# A nanobody interface on the transcription factor DksA

The surface that this nanobody covers on DksA, an RNA polymerase-binding transcription factor from Planctomycetales, is mostly helical. It combines a glutamate-rich stretch of the N-terminal helix with a short helix and loop near the C-terminus, so acidic and nonpolar side chains lie close together. All structures and verdicts on binding below are computed, and none has been tested by experiment.

Target sequence: MPDKQFIATMKQVLLELECELTERLSHDIDAERPGIDSAVGRLSFIDAYQQHEMDLNTRRRSAAQLASVHGALARIEKGNYGICERCGQEIDPERLEYLPETPFCTDCNT

Starting nanobody: QVQLVESGGGLVQAGGSLRLSCTASGRTPLILSVAWFRQAPGKEREFLATVGWILGRTYYMDSVKGRFTISRDKGKNTVYLQMDSLKPEDTAVYYCTARSYVTHEFAYWGQGTQVTVSS

Predicted starting complex, target first:
Amino acid sequence: MPDKQFIATMKQVLLELECELTERLSHDIDAERPGIDSAVGRLSFIDAYQQHEMDLNTRRRSAAQLASVHGALARIEKGNYGICERCGQEIDPERLEYLPETPFCTDCNT
Amino acid sequence: QVQLVESGGGLVQAGGSLRLSCTASGRTPLILSVAWFRQAPGKEREFLATVGWILGRTYYMDSVKGRFTISRDKGKNTVYLQMDSLKPEDTAVYYCTARSYVTHEFAYWGQGTQVTVSS
Repeated sequence: MPDKQFIATMKQVLLELECELTERLSHDIDAERPGIDSAVGRLSFIDAYQQHEMDLNTRRRSAAQLASVHGALARIEKGNYGICERCGQEIDPERLEYLPETPFCTDCNT
Repeated sequence: QVQLVESGGGLVQAGGSLRLSCTASGRTPLILSVAWFRQAPGKEREFLATVGWILGRTYYMDSVKGRFTISRDKGKNTVYLQMDSLKPEDTAVYYCTARSYVTHEFAYWGQGTQVTVSS
């Protein structure tokens, strides 16, 4: 696959991923707060609280991923996408397919 | 977000062939890879094969390697499972599933298609 065509395909992935992550981070606060749900009974409240804690962890992961996606899109614009920011070597295309937002090759893994 | 629809299942005699299709719609750039699983009655769901959406690299479980071929047609947003030399033990409901770039897990599942291999 030519490098330019591969990068264009990765850009389409990154734009869609940006859109999805932005939507996830902007979802209604009501879906997160147990107190807005007028659920009856103690067990219903406990389930809602546990879901809220898992949602907060998921949100943190989504925000970190979105930041990495923005960085990758900027690197595409600057023309250095697919170059490891730590060692300057080319990132393997298979790694980019798996993790398109990564700024690092496998060896630099951070 | 992503919907998957299987087709191509049916009844076939042992030694025969069948081609399953899995068509994706919706936000298909979120698809990292597509896989086929199957579940026979009373058994746990079994992974069979997977293909990477962009680079097209494939992986097969030993139980189906050489008999099953996974492929994709990006222009039609479709993945195929060609099943040759079918055996009665291949009888199962076959599911396609897609791994998401968001979670890297199999997040999207089809409803399944029945394959029955008679002796």

Residues are numbered sequentially along each chain, without an antibody numbering scheme. At the outset, the binder's CDR1 lies mainly along target E16 to E23, CDR2 covers F6, T9, M10, P93, E94 and E97, and CDR3 extends from V13, L17 and R24 across to Y98 and P100. Each mutant is built on the current lead, the best design up to that point, and is compared with it. Swaps always refer to the binder.

## CDR2 and CDR3 around target E97

Against the target, the L55Q and V102K mutant is predicted to perform far worse than the starting design. In CDR2, L55 rests against target F6, P93, E94 and E97, whereas glutamine keeps only the contacts with E97. In CDR3, K102 forms a salt bridge with target E20 and touches L21, but brings its positive charge close to R24, which valine simply leaned on. Lost nonpolar contact and charge repulsion are both plausible costs, and the starting design stays.

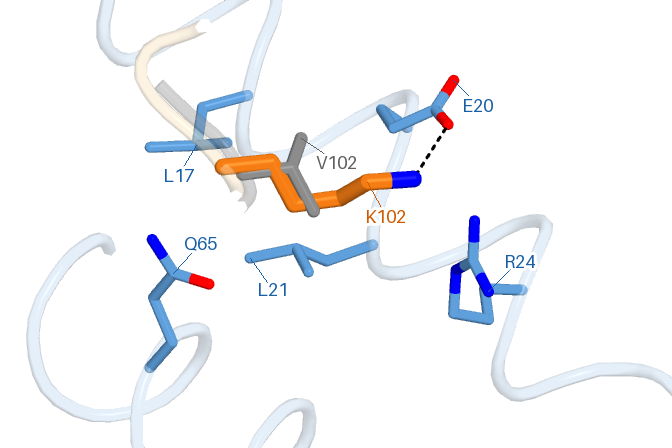
V102K near target L17, E20, L21, R24 and Q65, with the old side chain in gray, the new one in orange and target residues in blue. Throughout, dashed lines are the polar contacts of just the one model drawn; only those that persist from model to model count as bonds in the text.

The next swap is G52S, and its predicted effect is a tighter hold on the target. Glycine at this CDR2 position only grazes target E97, while serine forms a hydrogen bond to it. A small hydroxyl group appears to supply a partner for the glutamate without demanding much room. This mutant becomes the current lead.

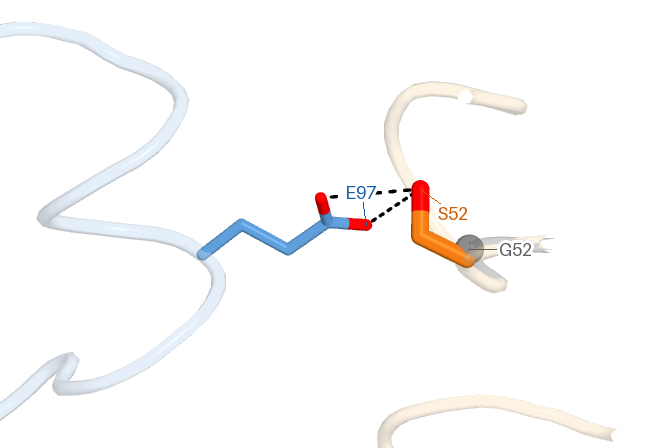
G52S beside target E97.

Should W53R, Y101L and F106Y be made together, recognition of the target is expected to improve. Residue 53 in CDR2 is marginal as either tryptophan or arginine, and residue 106 in CDR3 makes no lasting contact in either form. L101 keeps the tyrosine's contacts with target L17 and P100, but gives up V13 and the hydrogen bonds to Q65 and E97. Binder V102 also leaves L17 and E20. These contacts do not explain the gain, and no single swap can take the credit. All three are carried forward.

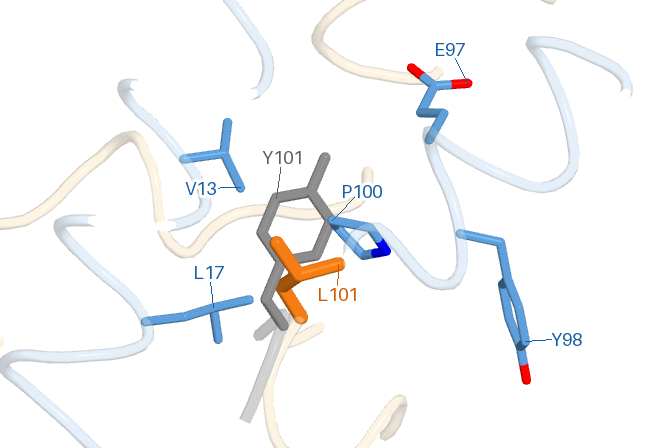
Y101L among target V13, L17, E97, Y98 and P100.

With L30E, L55Y and G56R introduced, predicted affinity falls steeply, and the mutant cannot be placed reliably on the target. In the current lead, L30 of CDR1 lies against target E16, L17 and E20, so a glutamate there would probably be repelled. Tyrosine adds bulk at position 55, and arginine replaces a glycine that makes no stable contact but may help CDR2 turn. Without a dependable structure these explanations remain conjecture, and the swaps are dropped.

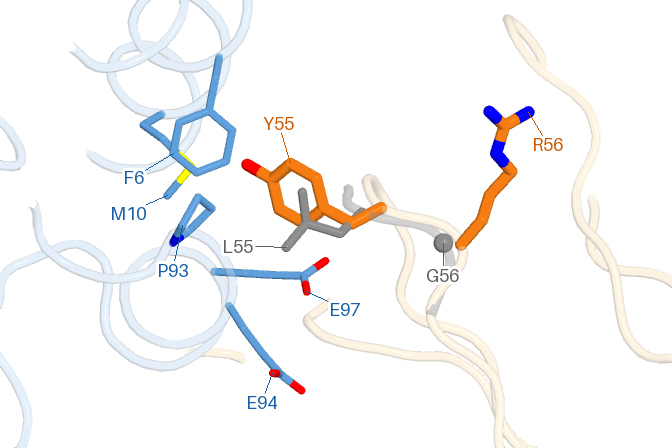
L55Y and G56R, with the mutant laid onto the earlier design's pose, near target F6, M10, P93, E94 and E97.

## The surface around target Y98

The H104N mutant is predicted to perform worse than the current lead. H104 in CDR3 lies against target Y98 and forms hydrogen bonds with it, including to its backbone. Asparagine makes no persistent contact, and binder L101 slips off L17. The smaller amide apparently cannot replace the ring's reach and flat surface, so histidine stays.

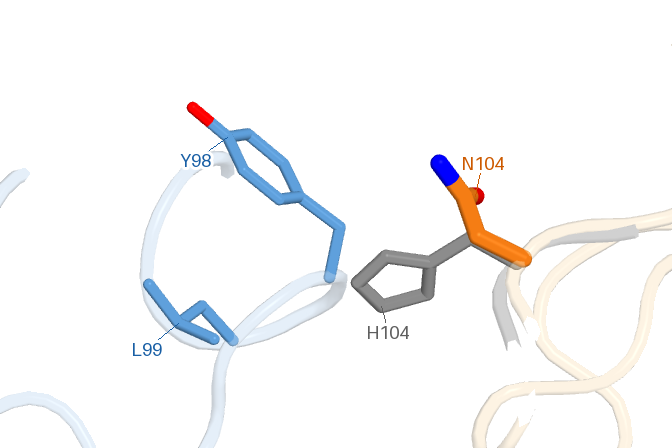
H104N beside target Y98 and L99.

For L32F, in CDR1, the modelled hold is neither appreciably tighter nor looser. Both side chains sit against target E97 and Y98. Nearby, binder L101 gains Y98 and a backbone hydrogen bond to Q65 but loses L17, while L55 leaves F6 and H104 loses a hydrogen bond to Y98. Such gains and losses may roughly cancel, and the current lead is unchanged.

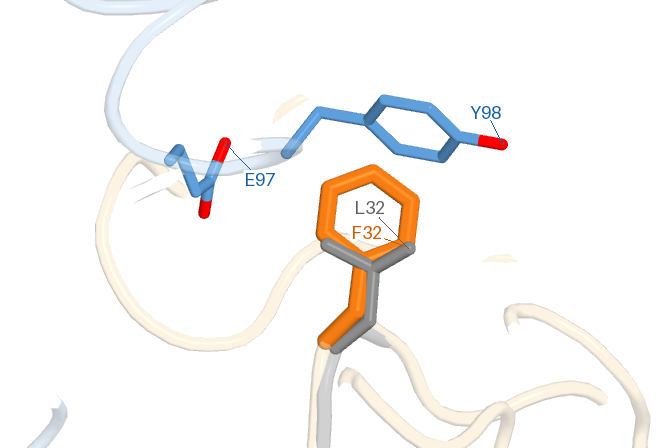
L32F against target E97 and Y98.

## The rim at target E16 and E94

If P29R is made, predicted recognition continues essentially unaltered. Proline in CDR1 touches target E16, and arginine keeps that contact while extending to Q12. It forms no salt bridge despite the neighbouring acid, which may be why the added charge brings no clear benefit. Proline is retained.

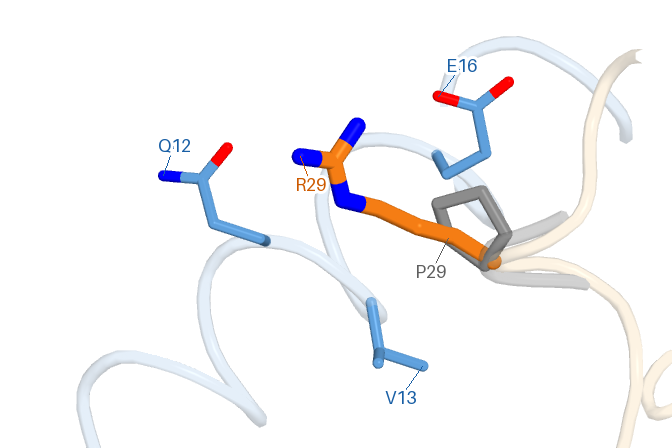
P29R near target Q12, V13 and E16.

With R57T introduced, computed affinity holds steady. R57 in CDR2 lies against target E94 and forms a salt bridge with it, whereas threonine has no lasting contact. The bridge therefore seems to contribute little, as is common for charge pairs that compete with water. The current lead keeps its arginine.

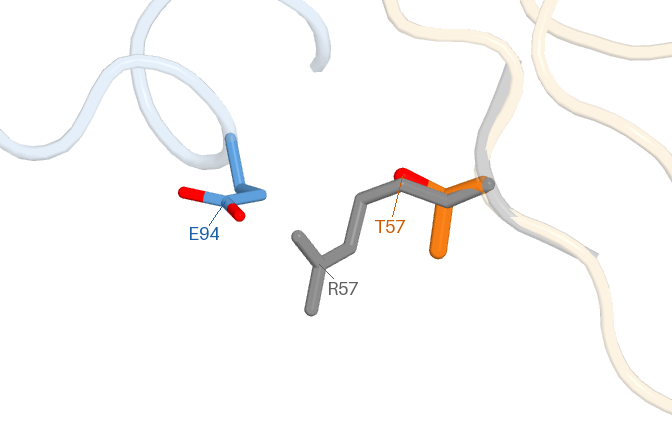
R57T beside target E94.

## The three loops across target Y98, F6 and E16

A mutant combining L32F with R99E is predicted to outperform the current lead. F32 again rests on target E97 and Y98. In CDR3, R99 has no stable contact, and E99 only brushes Y98. Binder R53 gains a backbone hydrogen bond to E97, and L101 shifts as it did with L32F alone. Because L32F by itself made little difference on the same background, the gain points to R99E, either alone or in concert with F32. Its slight contact offers no direct explanation, though an effect on loop shape is possible. Both swaps are carried forward.

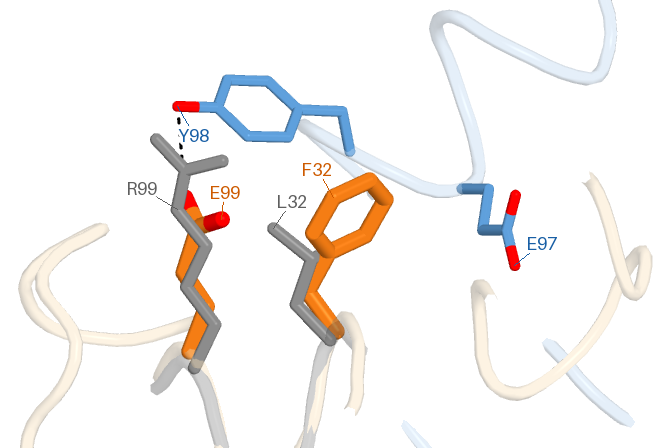
L32F and R99E near target E97 and Y98.

The combination of R27L, I54M and L55F loosens the predicted hold. R27 in CDR1 forms salt bridges with target E16, E20 and E23 and a hydrogen bond to the E16 backbone, all of which leucine forfeits. In CDR2, M54 keeps the isoleucine's contacts and adds M10, while F55 touches the same residues as leucine. The backbone hydrogen bonds from binder R53 and L101 also disappear. Position 27 shows the most visible loss, but its share cannot be separated, and none of the swaps is kept.

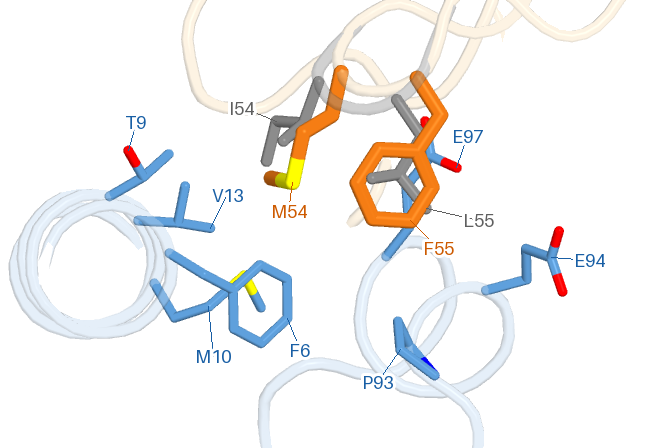
I54M and L55F against target F6, T9, M10, V13, P93, E94 and E97.

Should L55I be made, recognition is expected to stay much the same. Isoleucine preserves the contacts with target F6, P93, E94 and E97, along with the backbone hydrogen bond to E97. The site appears to accept either branching pattern in an aliphatic side chain of this size. Leucine remains in the current lead.

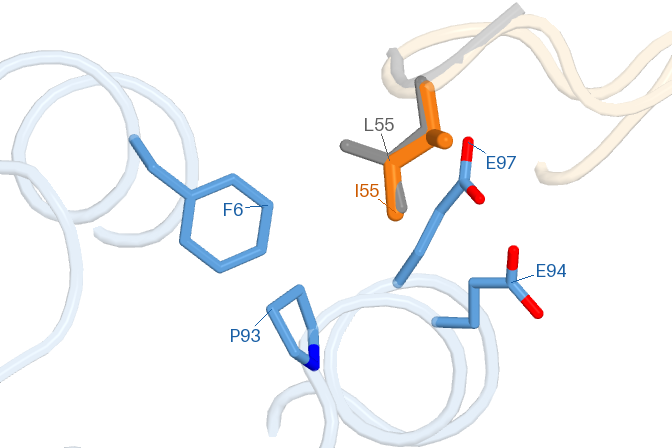
L55I against target F6, P93, E94 and E97.

With P29I and L55Q introduced, predicted affinity drops sharply. I29 loses the proline's contact with target E16, and Q55 hydrogen-bonds to E97 but abandons F6, P93 and E94. The binder shifts: its Q1 meets target C19 and its I31 meets Q12 and V13, while R27 separates from E20. Both mutants containing Q55 lose the same contacts at that position and fare badly, which suggests a need for nonpolar character, although each has a second swap. This pair is discarded.

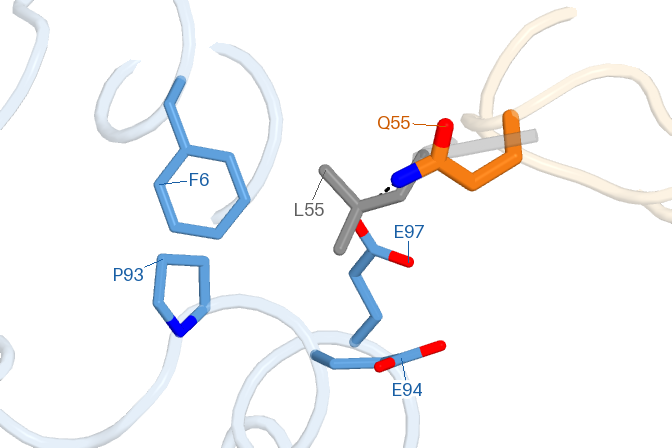
L55Q near target F6, P93, E94 and E97.

The E99F and L101V mutant is predicted to perform far worse than the current lead. F99 settles against target Y98, while the shorter V101 loses Y98 and keeps P100 and the backbone hydrogen bond to Q65. Binder S33 gains contact with Y98 and R57 pairs with D92, but R27 loses its packing against E16 and E20 and its bond to the E16 backbone. Rearranging CDR3 may thus disturb the fit of CDR1. Neither swap is adopted.

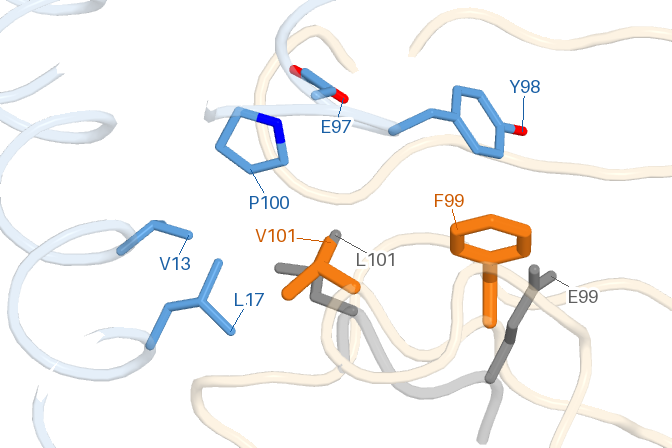
L101V and E99F among target V13, L17, E97, Y98 and P100.

## The acidic helix and the CDR2 patch

The swap R27Q leaves the predicted hold about where it was. Glutamine gives up the salt bridges but forms hydrogen bonds with target E16 and E20 and still lies against E16; elsewhere, binder R53 loses its backbone bond to E97. A neutral hydrogen-bond donor seems able to stand in for the positive charge. The current lead retains R27.

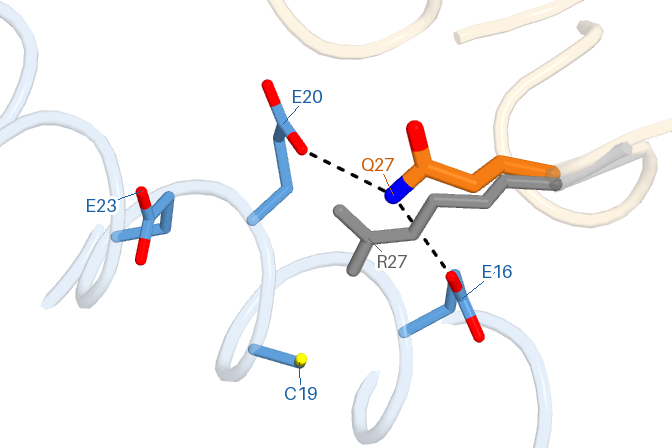
R27Q near target E16, C19, E20 and E23.

If R27I, R53L and R57Y are made, recognition is expected to deteriorate. I27 has no lasting contact with the acidic helix. L53 keeps the backbone hydrogen bond to target E97, and Y57 touches E94 without a salt bridge. Binder I54 also loses F6, L55 loses E94, and L101 loses its bond to Q65. Since R57T showed the E94 bridge to be dispensable in an earlier lead, position 27 is a likelier cause than 57, though this is unproven. The swaps are set aside.

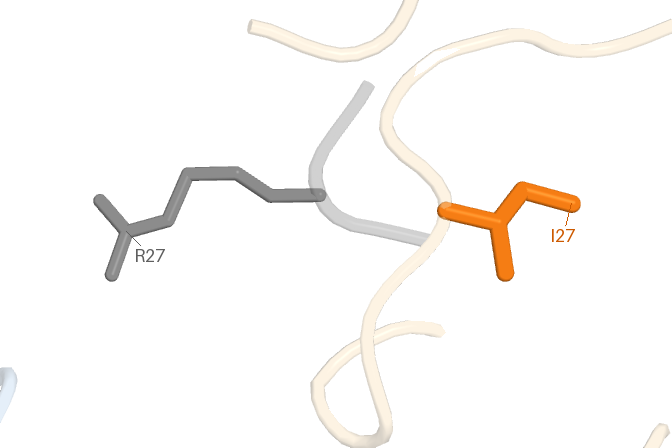
R27I, with the old binder laid onto the new pose and no target residue close enough to be drawn.

With R27F, I54R and L55Y introduced, computed affinity falls a long way. F27 also fails to engage the glutamates. R54 touches target T9 and V13 but loses F6 and E97, and Y55 trades P93 and E94 for M10. The hydrogen bonds to E97 from binder positions 52 through 55 all vanish, and a new salt bridge from R57 to E97 evidently does not compensate. Larger, more polar side chains probably unseat CDR2, and the current lead stands.

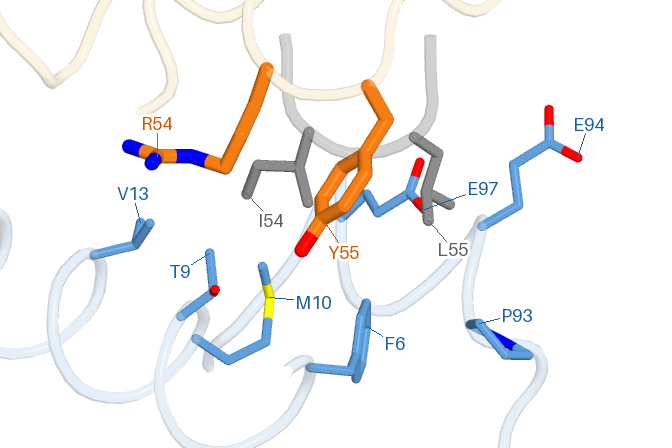
L55Y and I54R near target F6, T9, M10, V13, P93, E94 and E97.

## What the target asks of a binder

The best design overall carries L32F, G52S, W53R, R99E, Y101L and F106Y. It is predicted to bind far better than the starting nanobody, and its interface is modelled with confidence.

Final nanobody: QVQLVESGGGLVQAGGSLRLSCTASGRTPLIFSVAWFRQAPGKEREFLATVSRILGRTYYMDSVKGRFTISRDKGKNTVYLQMDSLKPEDTAVYYCTAESLVTHEYAYWGQGTQVTVSS

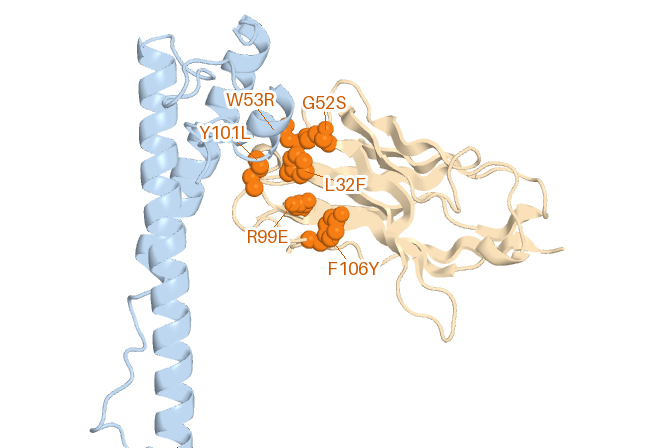
The final complex, with the target in pale blue, the binder in pale orange and the side chains that differ from the start as orange spheres.

The predictions favor a binder that surrounds target E97 with hydrogen bonds, from a serine at position 52 and the backbone of residues 53 to 55. Beside these, they favor aliphatic side chains over the F6 and P93 patch, with isoleucine at 54 and leucine or isoleucine at 55. Around target Y98 and P100, the preferred arrangement has histidine at binder 104, leucine at 101, and phenylalanine at 32 together with glutamate at 99. Along the acidic helix, it has arginine or glutamine at binder 27 and retains leucine at 30. The single swaps tried at 29 and 57 make little difference.

The predictions argue against replacing H104 with asparagine. On the weaker evidence of combined swaps, they also disfavor nonpolar residues at 27, glutamine or aromatic residues at 55, arginine at 54, phenylalanine at 99 with valine at 101, and charges placed beside like charges, as with glutamate at 30 or lysine at 102.